The target is a bacterial thiol peroxidase.

Target sequence: MSQSGVITFKGNPMTLAGSDLSIGQAAPDFKLTYAHEGLQTLTLADLKGKPSILSIVPSLDTPTCATQTKTFNEQLGKLGDKINAVTVSRDLPFAQARFCGAENVSMRTASDYQTHEFGEAYGVEIEELKLLSRVVILLDSDGKVVYKQIVPEVTQEPDYDKALQALTDLVG

Starting binder sequence: GAFEELLERYYRQFREQAREELGIEDEDELEELMEAVFSVIAFELLLEDDEEDLAEWQARFLRWAEEWRELRQ

Modelled complex:
């Protein structure tokens, strides 16, 4: 299954893998890897119990991805332990950790580098690039999808105001 | 089109670099490496003007390939 006509990269049409993730559905399971005193696994179950924002980017070491991550890091820090905030990419976990250290980012990062199952299940893998597209997803405390923003041109920033407003509404 | 041809060219170049510089002879290991590491490097290369920095991208690719091998252990 694939999704055509949804995104471009530098104006070139691209294809997303999988199916469109529906608002209201239970979020698919996943296993993502992150570096914290060795390699650790992040799963959907680890996110349940609080609202979550998934900031999905192609690669942290690019200017737009860095800006998205730092913008969310600043804005979401104000919510503290009320939410889970996670940047998801296919960078290796060590590369994510170096980015966070270099950029003073405390927001969690997690990687789909190993199995690519997150990108397929969430319908956010760019098939031609084998990277995740630029997407913001909100999950409620039960792990239900309540917001999704797919950025149409991968090189452009998301609409932060819409995502942050949706998160504020979700948190209450 | 021209974009896909460029991507295929970089794929072949970095794949051969991994084989030659890292001594990876197992084709399944090489394919797994490329699925894990190539896309990130290629994405950054395609965002930039690629005329002047290929050697820097090759060095970054090897660094990440070595880290990927450590993660497999």

All structures and binding outcomes here are computed predictions, not measurements.

Candidate 1, p.Leu7Gly/p.Glu44Arg, leaves predicted affinity about unchanged. In binder helix 1, Leu7 only grazes the target, and glycine makes no lasting contact. In helix 2, Glu44 hydrogen-bonds to target Ser59 and rests on Thr62, but lies near the like-charged Asp61. Arginine trades these contacts for a hydrogen bond to the Asp61 backbone. The starting design remains the running best.

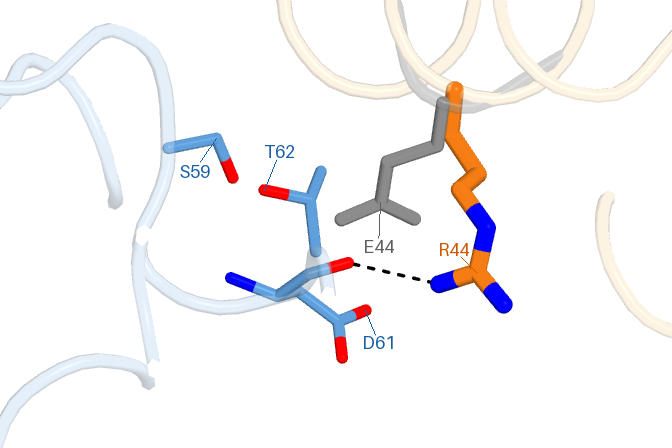
Binder edit p.Glu44Arg with target Ser59, Asp61 and Thr62, showing the old side chain in gray, the new one in orange and the target in blue. Throughout, dashed lines are the polar contacts of just the one model drawn; a bond that most other predictions lack is treated as absent in the text.

Candidate 2, p.Phe43Glu/p.Leu71Phe, brings a large predicted loss. Binder Phe43, in helix 2, fills a mostly nonpolar patch formed by target Phe9, Pro58, Ser59, Thr62, Leu129, Leu131 and Val154. Binder Leu71, in helix 3, lies against target Leu39, Leu92, Phe94 and Tyr113. The variant cannot be placed reliably. Burying a charge at position 43 is a plausible cause, though the larger ring at 71 may contribute.

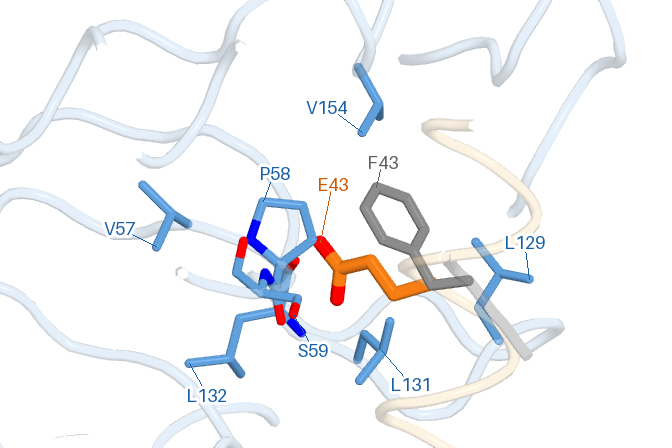
Edit p.Phe43Glu, overlaid on the earlier design's pose, with target Pro58, Ser59, Leu129, Leu131 and Val154.

Candidate 3, p.Phe43Leu/p.Leu47His, is far inferior by the score. It removes the binder's aromatic ring at 43 and puts a polar side chain one turn along, where Leu47 meets target Phe9 and Thr62. No dependable binding mode emerges, perhaps because both edits weaken the same hydrophobic cluster.

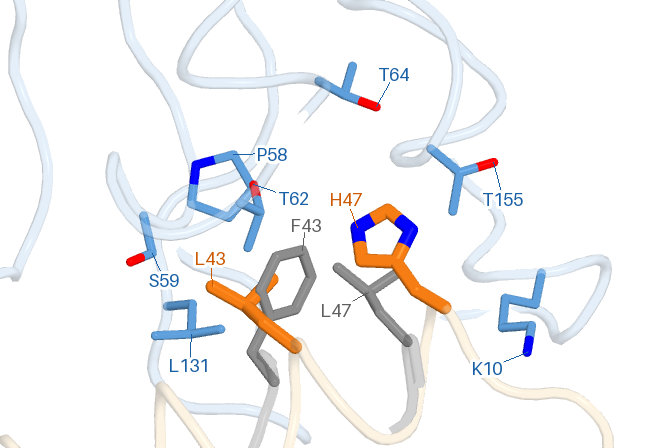
Edits p.Phe43Leu/p.Leu47His with target Lys10, Pro58, Thr62 and Leu131.

Candidate 4, p.Glu35Leu/p.Trp68Ile, is expected to reduce affinity. Binder Glu35, in helix 2, only brushes target His116, while Trp68, in helix 3, covers target Leu92 and Tyr113. Isoleucine may be too small to replace that cover, but the variant's placement is uncertain and neither edit is isolated.

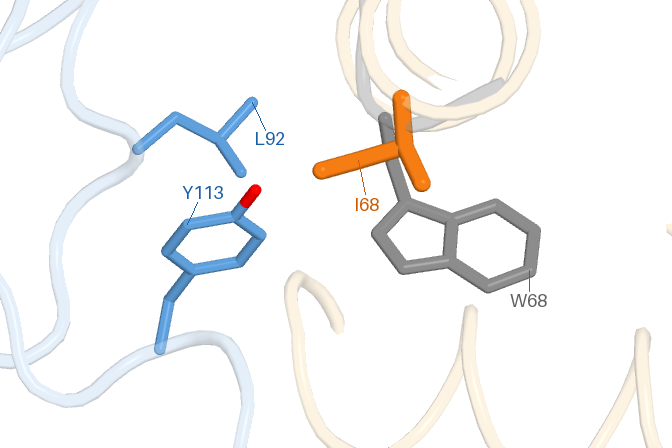
Edit p.Trp68Ile with target Leu92 and Tyr113.

For candidate 5, p.Leu7Pro/p.Leu47Arg, the predicted effect is strongly negative. The modelled complex is too uncertain to show new contacts. Proline probably disturbs binder helix 1, and arginine brings a charge to the spot where leucine meets target Phe9 and Thr62.

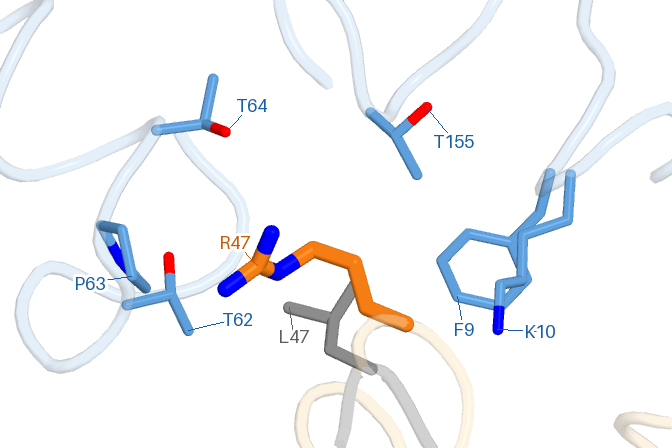
Edit p.Leu47Arg with target Phe9, Lys10, Thr62 and Thr155.

Candidate 6, p.Ala36Gln/p.Leu71Glu, is about level with the running best by the score. In binder helix 2, Ala36 scarcely reaches the target, whereas glutamine lies on target Tyr113 and hydrogen-bonds to the Gln114 backbone. Binder Glu71 keeps target Phe94 and hydrogen-bonds to Tyr113, but gives up Leu39 and Leu92. Binder Phe43 also loses target Val154. The new polar contacts may offset the lost packing, and neither edit is kept.

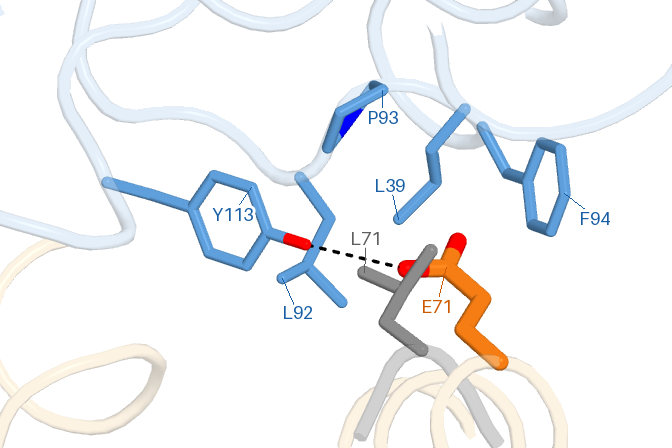
Edit p.Leu71Glu with target Leu39, Leu92, Phe94 and Tyr113.

Candidate 7, p.Phe43Met/p.Leu47Thr, underperforms in silico. It finds no well-defined position on the target. Methionine is nonpolar but lacks a flat, rigid ring, and threonine is shorter and more polar than leucine, so the pair likely fits less snugly around target Phe9 and Thr62.

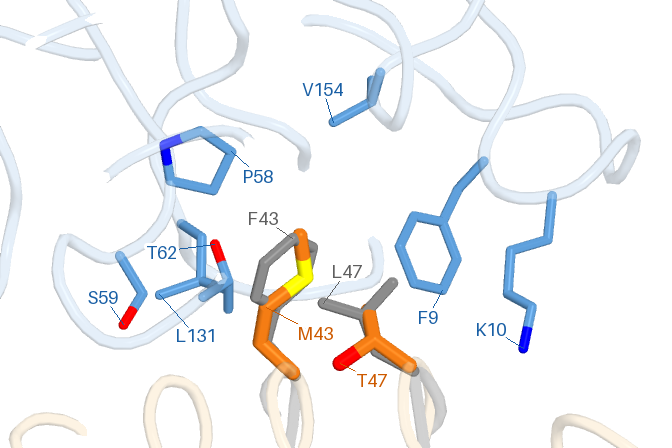
Edits p.Phe43Met/p.Leu47Thr with target Phe9, Pro58, Thr62 and Leu131.

Candidate 8, p.Phe3Ile/p.Glu44Arg, gives a predicted gain. In binder helix 1, Ile3 retains the phenylalanine's contacts with target Phe9, Asn12 and Met14, dropping Leu129. Binder Arg44 gives up the hydrogen bond to target Ser59 but stays on Thr62. It also lies against target Asp61, bonds to its backbone and forms a salt bridge with it. Turning repulsion into attraction is a reasonable explanation. However, the same arginine paired with Gly7 in candidate 1 shows neither the bridge nor a gain, so the credit belongs to the pair. Both edits enter the running best.

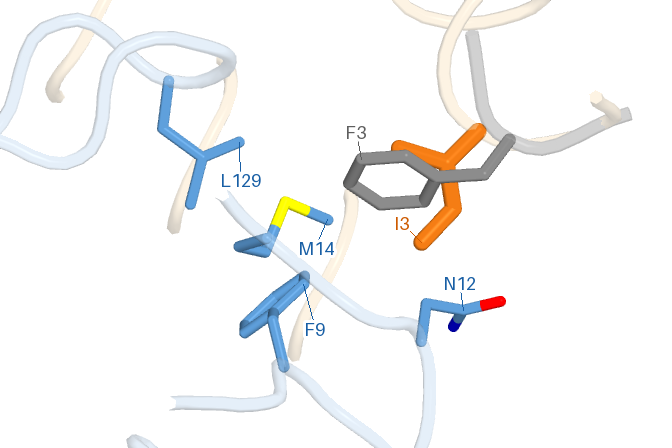
Edit p.Phe3Ile with target Phe9, Asn12, Met14 and Leu129.

Candidate 9, p.Val40Lys/p.Phe43Leu, is expected to reduce affinity sharply. Binder Val40, in helix 2, sits at the fringe of target Ser59, Arg90, Asp91 and Leu131, where a long, charged lysine may not fit. Leucine at 43 again removes the ring from the nonpolar patch. Without a trustworthy model of the complex, both explanations remain inferences.

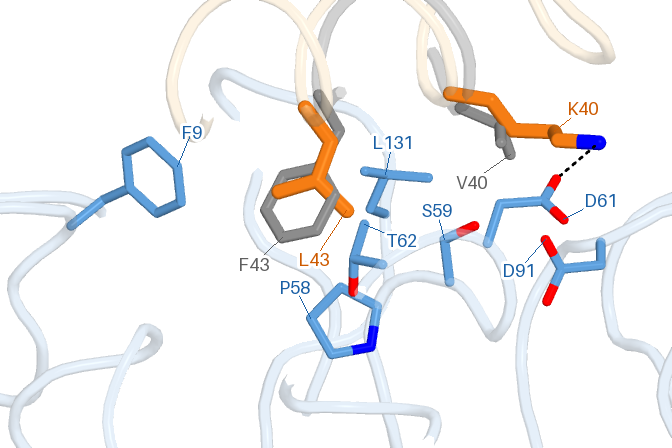
Edits p.Val40Lys/p.Phe43Leu with target Phe9, Ser59, Asp91 and Leu131.

Candidate 10, p.Ser39Ile/p.Leu47Phe, underperforms by a wide margin in silico. In binder helix 2, Ile39 stays against target Lys130 and Leu131 but loses the serine's hydrogen bond to the Leu129 backbone. Binder Phe47 keeps target Phe9 and Thr62, adding Pro63, Thr155 and a bond from its own backbone to Lys10. Binder Arg63 now lies near the like-charged target Arg98. That repulsion or crowding by the bulkier side chains may matter, but the contacts do not explain so large a drop.

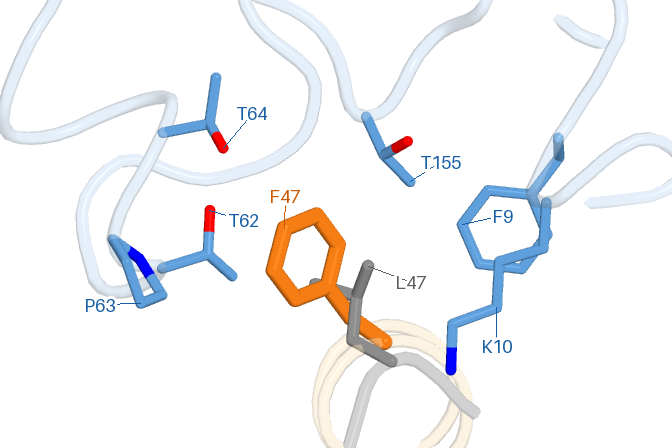
Edit p.Leu47Phe with target Phe9, Lys10, Thr62, Pro63 and Thr155.

Candidate 11, p.Glu35Arg/p.Ser39Pro, is far superior by the score. Where Glu35 hardly reaches target His116, binder Arg35 rests against it and hydrogen-bonds to it through the binder backbone. Binder Pro39 keeps target Lys130 and Leu131 without the bond to Leu129, so that bond appears dispensable. The gain may come from the firmer hold on His116, from proline's compact ring suiting this site, or from both. The pair is carried forward in the running best.

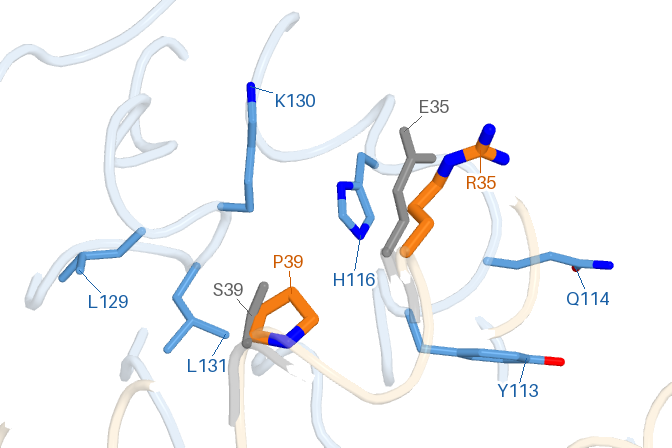
Edits p.Glu35Arg/p.Ser39Pro with target His116, Leu129, Lys130 and Leu131.

Candidate 12, p.Ile3Val/p.Glu67Leu, produces a large predicted loss. Binder Ile3 sits on target Asn12 and Met14, which the shorter valine only skims. In helix 3, Leu67 keeps target Phe94 but cannot make the glutamate's salt bridge to Arg98, and the bridge from binder Arg60 to target Asp61 also disappears. New contacts from binder Trp64 to target Leu92 and Ala95, and from binder Arg35 to the target Gln114 backbone, apparently do not compensate.

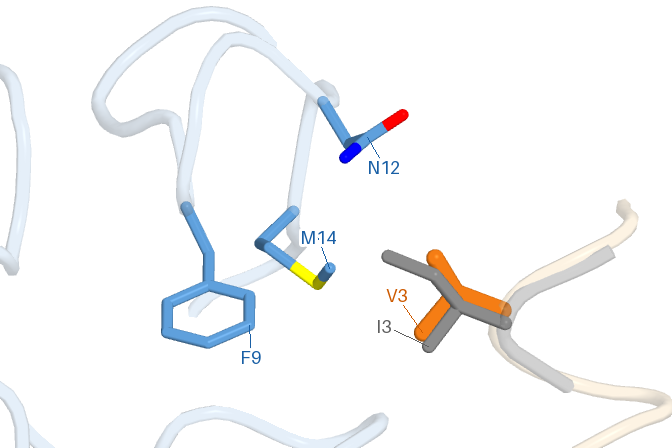
Edit p.Ile3Val with target Phe9, Asn12 and Met14.

With candidate 13, p.Pro39Ser/p.Leu47Glu, the predicted effect is negative and large. Binder Ser39 recovers its hydrogen bond to the target Leu129 backbone. Binder Glu47 bonds through its backbone to target Lys10 but loses the leucine's contacts with Phe9 and Thr62. A carboxylate probably suits that surface poorly, although undoing the proline may also cost something.

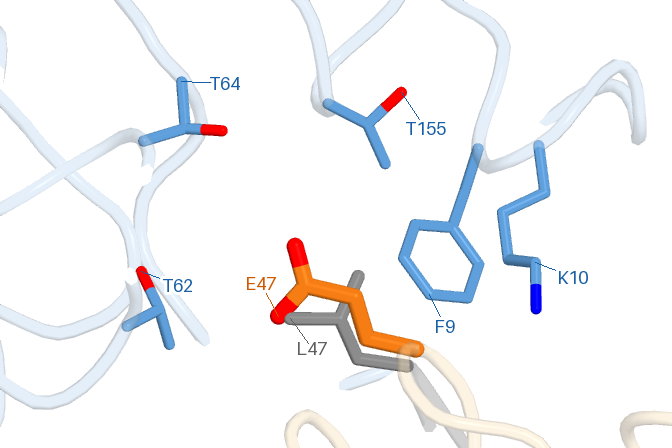
Edit p.Leu47Glu with target Phe9, Lys10 and Thr62.

Candidate 14, p.Leu6Asp/p.Glu48Leu, is essentially neutral in silico. Neither binder position 6, in helix 1, nor 48, in a loop, holds a consistent target contact before or after, which may explain the tolerance. Binder Ile3 picks up target Phe9 without evident benefit, and the running best stands.

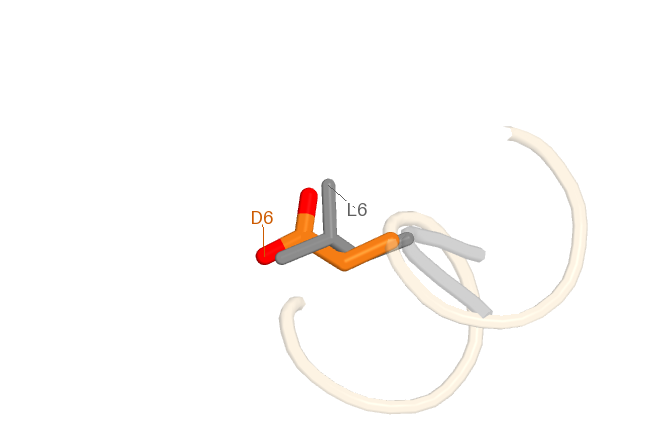
Edit p.Leu6Asp, with no target residue near enough to draw.

Candidate 15, p.Ala36Glu/p.Glu70Arg, is expected to leave affinity much the same. Binder Glu36 keeps the alanine's contact with target Tyr113 and adds Gln114, while position 70, in helix 3, loses a marginal touch on target Phe94. Binder Arg35 shifts from target His116 to the Gln114 backbone, and binder Ile3 gains target Phe9. These exchanges seem to balance, and the edits are not kept.

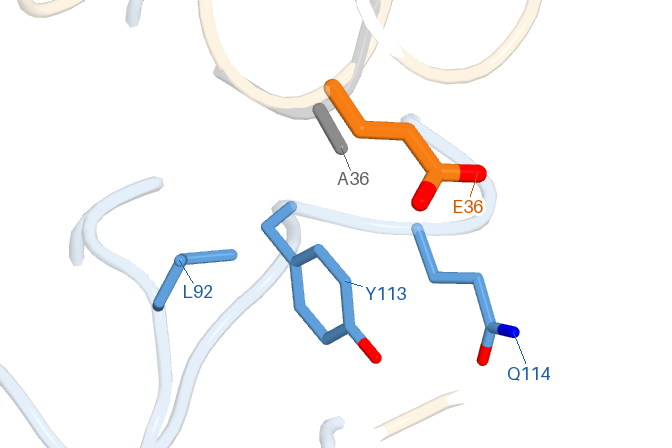
Edit p.Ala36Glu with target Leu92, Tyr113 and Gln114.

The overall best is candidate 11, which carries p.Phe3Ile/p.Glu35Arg/p.Ser39Pro/p.Glu44Arg. It far outperforms the starting design in silico, and its interface is modelled with confidence.

Final binder sequence: GAIEELLERYYRQFREQAREELGIEDEDELEELMRAVFPVIAFRLLLEDDEEDLAEWQARFLRWAEEWRELRQ

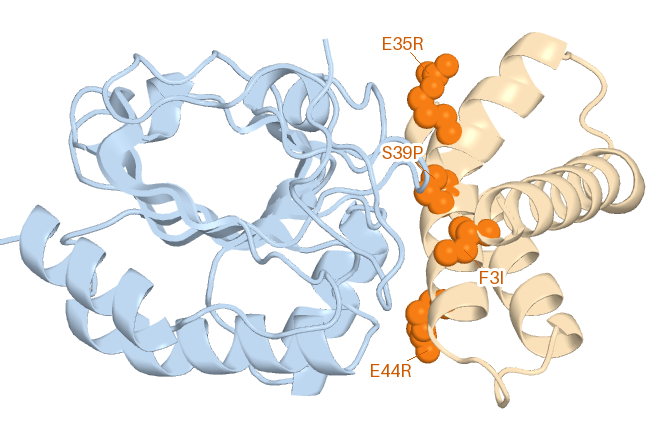
The final complex, with the target pale blue, the binder pale orange and the side chains that differ from the start as orange spheres.

The predictions favor a hydrophobic center on binder helix 2. Phe43 fills the patch of target Phe9, Pro58, Thr62, Leu129 and Leu131, with binder Leu46 and Leu47 closing around Phe9. Three further nonpolar binder residues extend the interface: Ile3 on target Asn12 and Met14, Pro39 on target Lys130 and Leu131, and Leu71 on target Leu39, Leu92, Phe94 and Tyr113. Position 71 also tolerates glutamate when paired with Gln36.

Around this center, the predictions favor complementary charges, with binder Arg44 and Arg60 facing target Asp61 and binder Glu67 facing target Arg98, along with binder Arg35 against target His116. They disfavor replacing binder Phe43 or Leu47, since every candidate that does so loses, even with added contacts. They also disfavor shortening Ile3 while removing the acid at 67, and shrinking Trp68 while placing leucine at 35. Because all the edits come in pairs, each preference at a single position remains an inference.